# Side-chain changes in a minibinder against a DUF2441 domain-containing protein

Target, a DUF2441 domain-containing protein from Bacillota (possibly one domain of it): MNQLNYIKEEATVYHVVTERPMYEGQSIVFDDEHHNSVYHRVMTCKRILAGENVTGDLADFIRTDLDKWSKVTYRELSLEKVRKEEFPQYPSRMACLYTSQTLNEAKQWAKFFEEIGRNVFSIVKLKVNGSIFSGDACNCFDGVSEESVNDLKSRNYWRIARLYDNPVIETLVNGEILVDKIIEEYR

Starting minibinder, 63 residues: MKYKFTESEEELIEILKKIAKKKDFKSNSPFSRLIRKFLKEVDKGNGSADQSILNFLEELKYR

Computed backbone of the complex, before any changes:
Amino acid sequence: MNQLNYIKEEATVYHVVTERPMYEGQSIVFDDEHHNSVYHRVMTCKRILAGENVTGDLADFIRTDLDKWSKVTYRELSLEKVRKEEFPQYPSRMACLYTSQTLNEAKQWAKFFEEIGRNVFSIVKLKVNGSIFSGDACNCFDGVSEESVNDLKSRNYWRIARLYDNPVIETLVNGEILVDKIIEEYR
Amino acid sequence: MKYKFTESEEELIEILKKIAKKKDFKSNSPFSRLIRKFLKEVDKGNGSADQSILNFLEELKYR
Repeated sequence: MNQLNYIKEEATVYHVVTERPMYEGQSIVFDDEHHNSVYHRVMTCKRILAGENVTGDLADFIRTDLDKWSKVTYRELSLEKVRKEEFPQYPSRMACLYTSQTLNEAKQWAKFFEEIGRNVFSIVKLKVNGSIFSGDACNCFDGVSEESVNDLKSRNYWRIARLYDNPVIETLVNGEILVDKIIEEYR
Repeated sequence: MKYKFTESEEELIEILKKIAKKKDFKSNSPFSRLIRKFLKEVDKGNGSADQSILNFLEELKYR
């Protein structure tokens, strides 16, 4: 097995920085109390779907395409539920950083982000003391309201089922993350 | 049979078509293989194009 699908004491991964600049020596934490932007979109959408009167920029954004964000929300809630029950050694998709095992993979992600109009600040090398999972991003499905349908597909994600000819590998990392080096700067 | 796409989905498909025409996109990267296969299925128009792949690529604008 050539991928980081195991819990390790320390691992090296590469991350394409798109939201805010990162700095050498910066410390980042993801765990049950420290969540990413996926978590915040999912939980906000969940509250909207439950009929809560949620306000603010994020809620407004979700309402521009509630059908799409509902599919994402159903999927991510199922992925987290199945992870907790059957794959608790793996990082939560809602409390992780999305990375690449190799610099070449990270460069491919960075190029794609730029092509679709997303700002890229840098590619950084990370040292991770936490859990690691490398899966196929193409196994991320369109969630439906029927939980059992979602859960079957969520198991395929965590089992790294080969559903597609052209996998796109994403490496989830959590725990204590150190920005070891800025490899390339874009802005 | 043509696949019916929303306005935002059609916009992304046009972006992907432009990416696919670029000289350096001909590399054998996972993204270039995925995009070429998806666009080929769209061009067939028989409903074989995987909607979840398009949704994944759109989601990358925000994740």

The site centres on a hydrophobic patch of target residues Trp109, Phe112, Phe113, Ile116 and Val168, with Ala137 and Cys138 alongside. Charged target residues, including Lys68, Arg75, Lys111, Glu115 and Glu170, border it. The starting binder covers the patch mainly with Phe31 of helix 2 and Leu57 and Leu60 of helix 3, while helix 1 touches its edge.

All structures here are predicted, and each outcome derives from scoring those modelled interfaces, not from measurement. Each candidate is built on, and compared with, the incumbent, the best design so far.

## Polar contacts and the start of helix 2

The first candidate combines R33S, D50A and E59D, and is predicted to be advantageous. In helix 2, Ser33 keeps the hydrogen bond that arginine makes to target Asn166. In helix 3, Ala50 gives up a hydrogen bond to target Tyr164, while the shorter Asp59 keeps the salt bridge to target Arg75 but leaves Val72 and the like-charged Glu76. Reduced repulsion may help, although the pose shifts and no single change can take the credit. All three are carried forward.

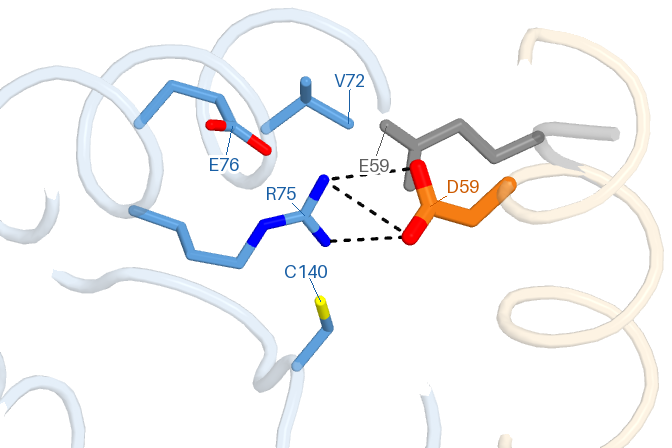
E59D beside target Val72, Arg75 and Glu76, with the old side chain gray, the new one orange and target residues blue. The close-ups each come from a single predicted structure, whose polar contacts are dashed; the text counts only contacts that most of the models share.

N28L with P30F is predicted to be strongly damaging. Loop residue 28, previously without a steady partner, now lies against target Lys111 and Phe112. Phe30 extends the proline's contact with target Val168 to Gln108 and Trp109. These added contacts do not explain the result; proline may be valuable for shaping the start of helix 2.

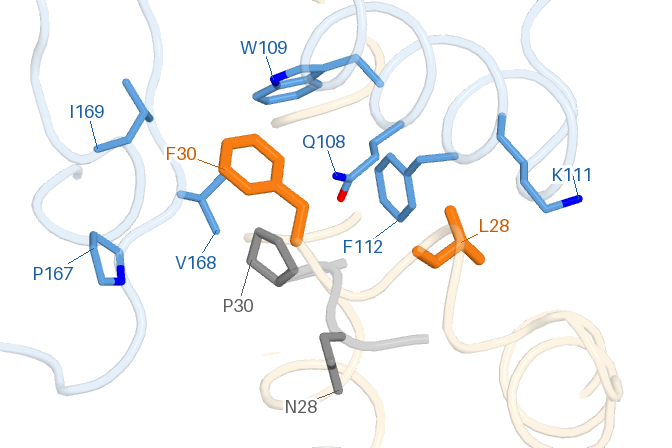
P30F and N28L with target Gln108, Trp109, Lys111, Phe112 and Val168.

For D24Y, F31M and E58M together, the predicted effect is severely damaging. Phe31 rests on target Gln108, Trp109, Phe112 and Val168, whereas methionine reaches only the two aromatics, and the pose moves. Loop residue Tyr24 gains a hydrogen bond to target Glu115, and Met58 in helix 3 settles against target Lys68. Losing the broad, rigid ring at 31 is a plausible cause, though it is not tested alone.

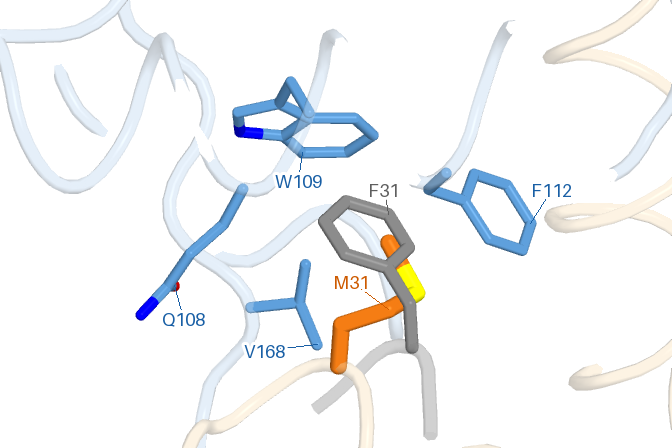
F31M among target Gln108, Trp109, Phe112 and Val168.

S33V, a single change in helix 2, is predicted to be strongly damaging. Valine touches target Asn166 but cannot form the side-chain hydrogen bond that serine and the original arginine both make. The position therefore seems to need a polar group, and valine's β-branching may also suit the helix poorly.

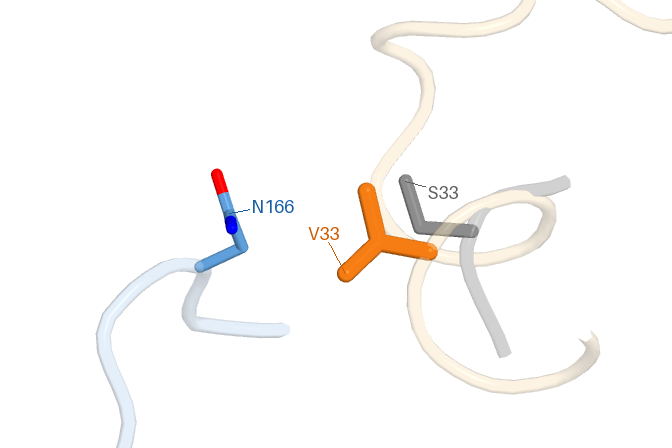
S33V next to target Asn166.

## The edge around target Glu115, Ile116 and Arg118

Near the end of helix 3, K61S is predicted to be advantageous, and it joins the incumbent. Serine keeps the backbone hydrogen bond to target Arg118 but loses the lysine's packing against Ile116 and Arg118. The contacts offer no clear reason for the gain.

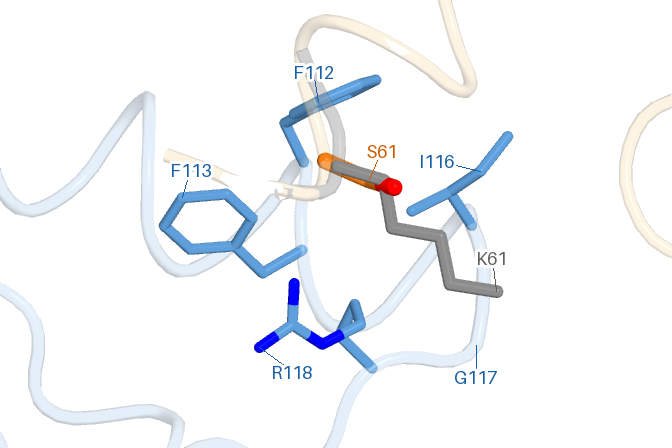
K61S with target Phe112, Ile116 and Arg118.

The helix 1 pair L12N and I15M is predicted to be highly damaging. Leu12 lies against target Ile116; asparagine makes no lasting contact, and Met15 reaches Ile116 instead. The methionine apparently cannot compensate, perhaps because Leu12 also supports the binder's own hydrophobic core.

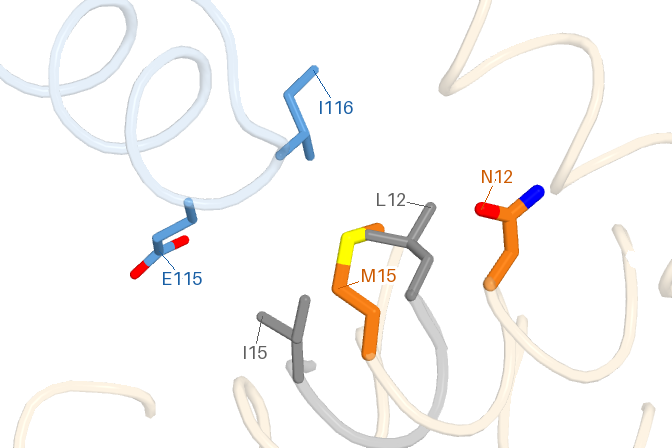
I15M and L12N near target Glu115 and Ile116.

I19V, further along helix 1, is predicted to be tolerated, and the incumbent keeps Ile19. Both side chains rest against target Glu115, so the extra carbon of isoleucine seems to contribute little.

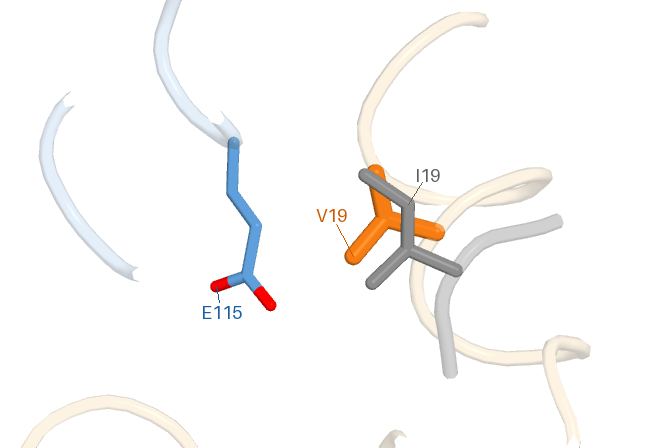
I19V beside target Glu115.

## Contacts around target Val168 and Cys138

A candidate carrying S27L, P30R and L34D is predicted to be severely damaging. In the incumbent, Pro30 sits on target Val168, Leu34 grazes the same residue, and loop residue Ser27 just reaches target Lys111. The candidate cannot be placed reliably, so its contacts are unknown. Replacing two nonpolar residues of helix 2 with charges may disturb the fold or its fit to the hydrophobic patch.

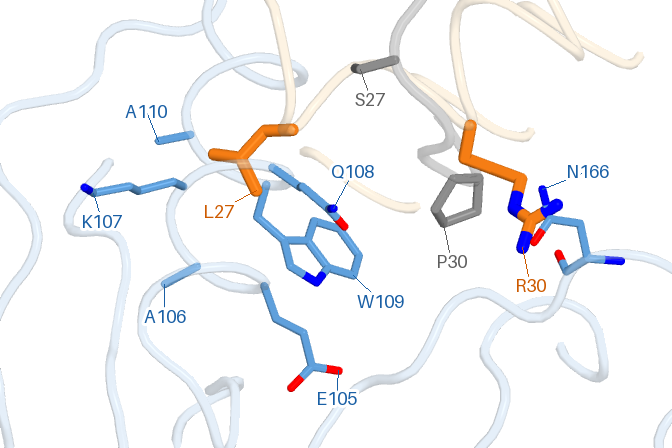
P30R and S27L, overlaid on the incumbent's pose, with target Gln108, Trp109 and Asn166.

Together, I15R and F56Q are predicted to be tolerated, and neither is retained. Arg15 hydrogen-bonds to the backbone of target Glu114 and Glu115, where isoleucine makes only slight contact. In helix 3, Gln56 loses the phenylalanine's packing on target Ala137 and Cys138 and merely brushes the latter. A gain may offset a loss, or both changes may matter little.

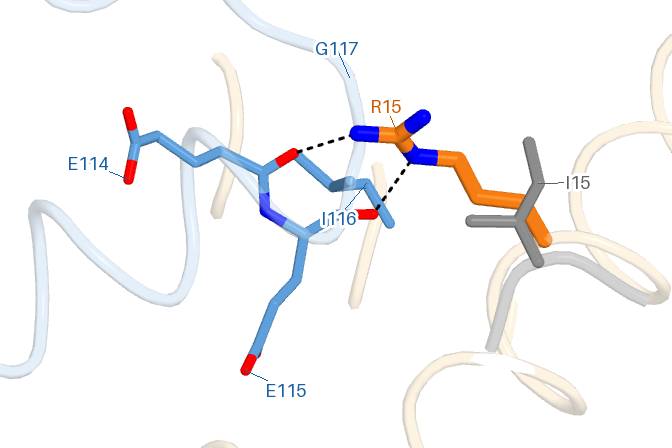
I15R with target Glu114, Glu115 and Ile116.

On its own, F56H is predicted to be strongly damaging. Histidine stays against target Cys138 but loses Ala137. Holding a polar ring against this nonpolar surface may carry a desolvation cost that the flexible, largely disengaged glutamine avoids.

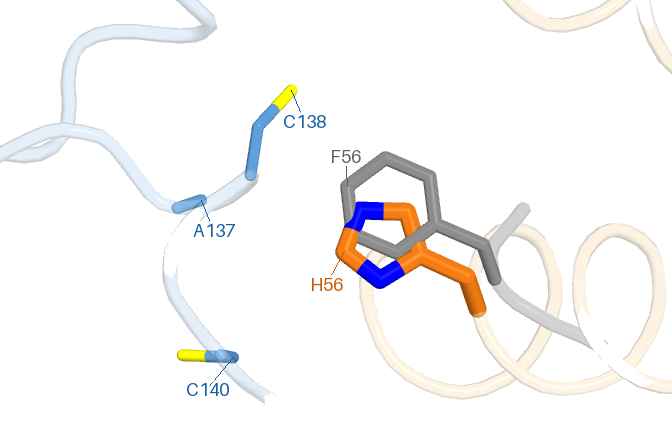
F56H beside target Ala137, Cys138 and Cys140.

Combining F56L with S61K is predicted to be advantageous, and both changes are carried forward. Leu56, like histidine, contacts target Cys138 without Ala137, which suggests that polarity at this position matters more than reaching Ala137. The restored Lys61 again lies along target Ile116 and Arg118, and binder Lys22 gains a salt bridge to target Glu115. Since serine is favored over lysine in the earlier single change, leucine is the likelier source of the gain, but the two positions may be coupled.

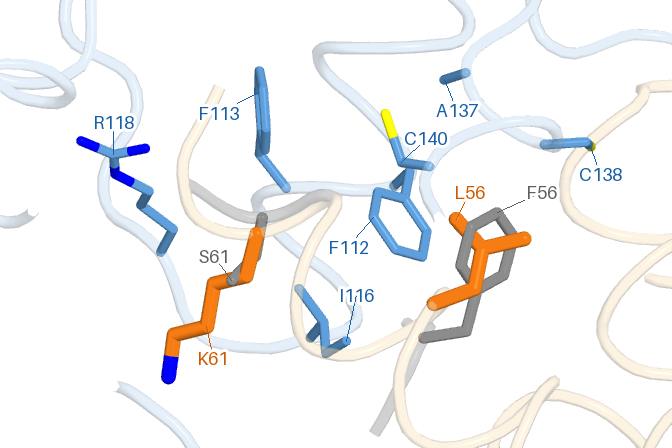
S61K and F56L with target Ile116, Arg118, Ala137 and Cys138.

## Helix 3, its flanking contacts and the C-terminus

The prediction for I19F with L57T is strongly damaging. Phe19 adds target Phe112 to the existing Glu115 contact, and Thr57 still touches Phe112, as leucine does. Elsewhere, binder Leu60 loses target Val168 and binder Arg63 loses target Trp109. Threonine is smaller, more polar and less helix-favoring than leucine, and the new ring may crowd Phe112; either could unsettle helix 3.

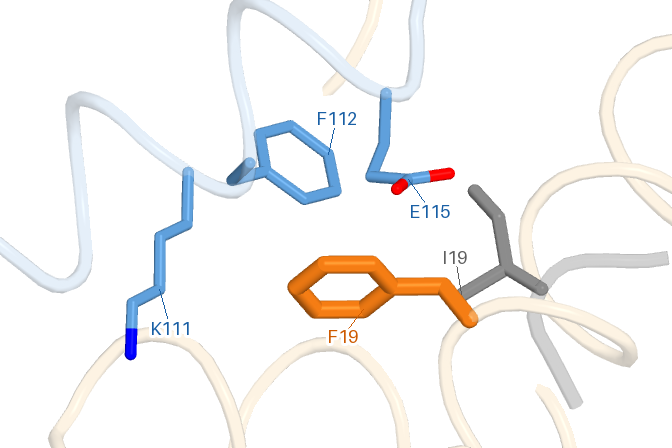
I19F near target Lys111, Phe112 and Glu115.

D59R and Y62L, both in helix 3, are predicted to be damaging as a pair. Charge reversal at 59 replaces the salt bridge to target Arg75 with a like-charge approach, although the arginine finds a new salt bridge to target Asp142 and a hydrogen bond to the Cys140 backbone. Leu62 loses the tyrosine's packing against target Arg41, Phe61 and Trp69. The new polar contacts apparently fall short of replacing the original charge pair and aromatic contact.

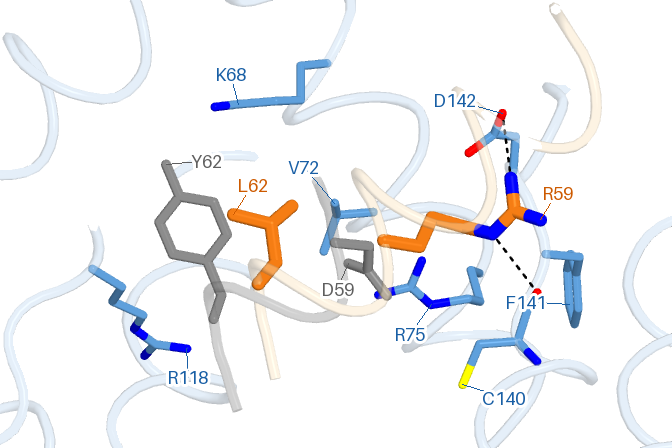
D59R and Y62L with target Lys68, Arg75, Arg118, Cys140 and Asp142.

L56Y is predicted to be severely damaging. Tyrosine extends the leucine's contact from target Cys138 to Ala137 and hydrogen-bonds to the backbone of both, but binder Leu60 loses target Val168. Phenylalanine is accommodated here in earlier incumbents, so a ring alone is an unlikely cause. Making room for the hydroxyl may displace neighbouring packing.

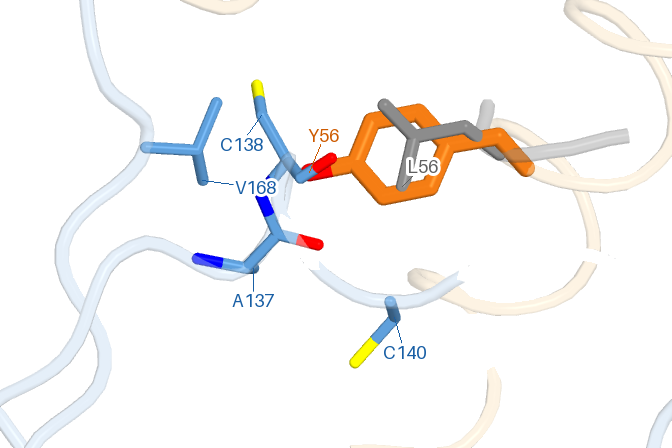
L56Y among target Ala137, Cys138, Cys140 and Val168.

Pairing P30H with N55L is predicted to be highly damaging. His30 trades the proline's packing on target Asn166 and Val168 for a hydrogen bond to the Pro167 backbone. In helix 3, Leu55 cannot reproduce the asparagine's hydrogen bond to target Asp142 and makes only glancing contacts. Either loss could account for the result.

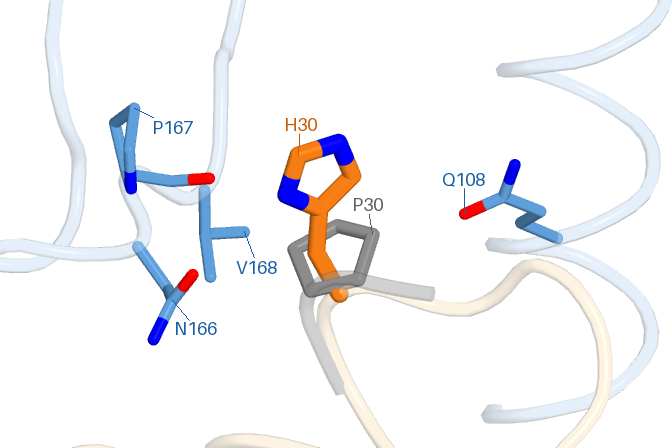
P30H with target Gln108, Asn166, Pro167 and Val168.

The combination of D24E, E58P and D59S is predicted to be severely damaging. The incumbent's Asp24, Glu58 and Asp59 form salt bridges with target Lys111, Lys68 and Arg75, respectively, and no dependable binding pose emerges for the candidate. Two of those charges are removed, and proline, which lacks a backbone amide hydrogen, probably distorts helix 3 amid its main contacts.

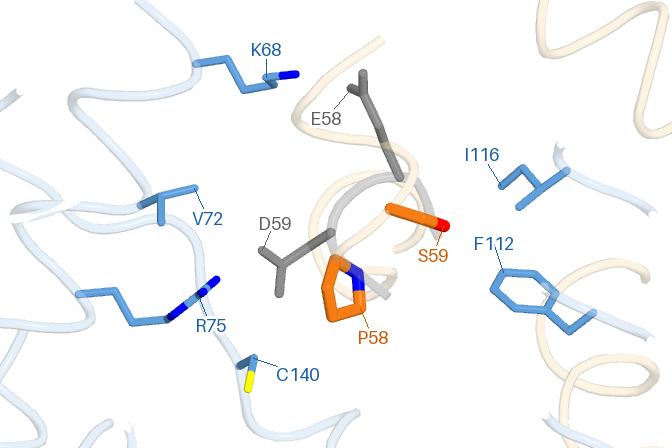
D59S and E58P, superimposed on the incumbent's pose, with target Lys68, Val72 and Arg75.

At the C-terminus, R63N is predicted to be damaging. Asparagine still touches target Tyr98 and Trp109, but a hydrogen bond replaces the salt bridge to Glu170, and binder Lys61 no longer packs against target Arg118. The arginine's reach and charge pairing seem to outweigh its proximity to target Arg75 and Arg93.

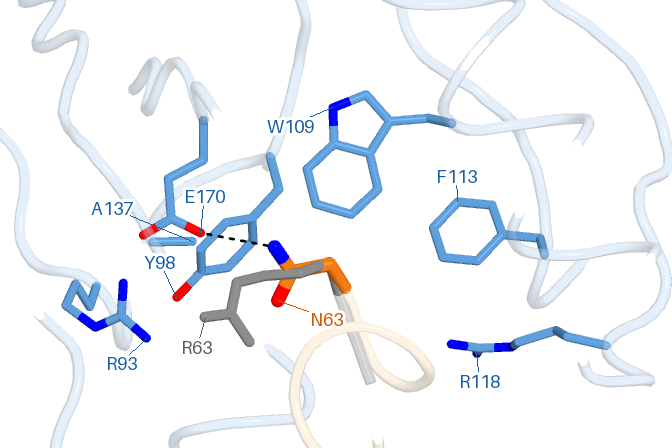
R63N among target Arg93, Tyr98, Trp109 and Glu170.

## The complete interface

The best design overall is the F56L and S61K candidate, which is predicted to bind far better than the start. Its net changes are R33S, D50A, F56L and E59D, since position 61 returns to lysine.

Final sequence: MKYKFTESEEELIEILKKIAKKKDFKSNSPFSSLIRKFLKEVDKGNGSAAQSILNLLEDLKYR

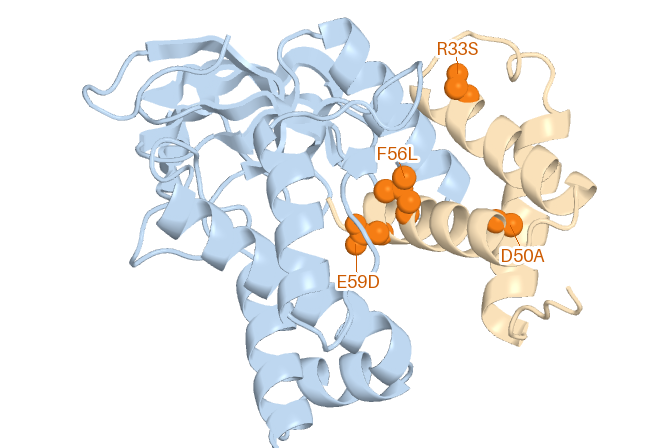
The whole final complex, with the target pale blue, the binder pale orange and side chains that differ from the start shown as orange spheres.

The predictions favor a hydrophobic centre of binder Phe31, Leu57 and Leu60 over target Trp109, Phe112 and Val168. Many strongly damaging candidates lose the contact between Leu60 and Val168, which makes its loss a warning sign, though not a proven cause. Binder position 56 does best with leucine and poorly with the polar rings of histidine and tyrosine. Binder Leu12, Pro30 and Tyr62 appear worth keeping, although, like Phe31 and Leu57, they are changed only in combinations.

Around this centre, the predictions favor a small hydrogen-bonding residue at binder position 33 for target Asn166, asparagine at 55 for target Asp142, acids at 58 and 59 for target Lys68 and Arg75, and arginine at 63 for target Glu170. Position 19 accepts isoleucine or valine, and position 61 lysine or serine, depending on context. The predictions disfavor proline within helix 3, new charges at the nonpolar positions of helix 2, and bulky side chains that add contacts at the expense of the central packing.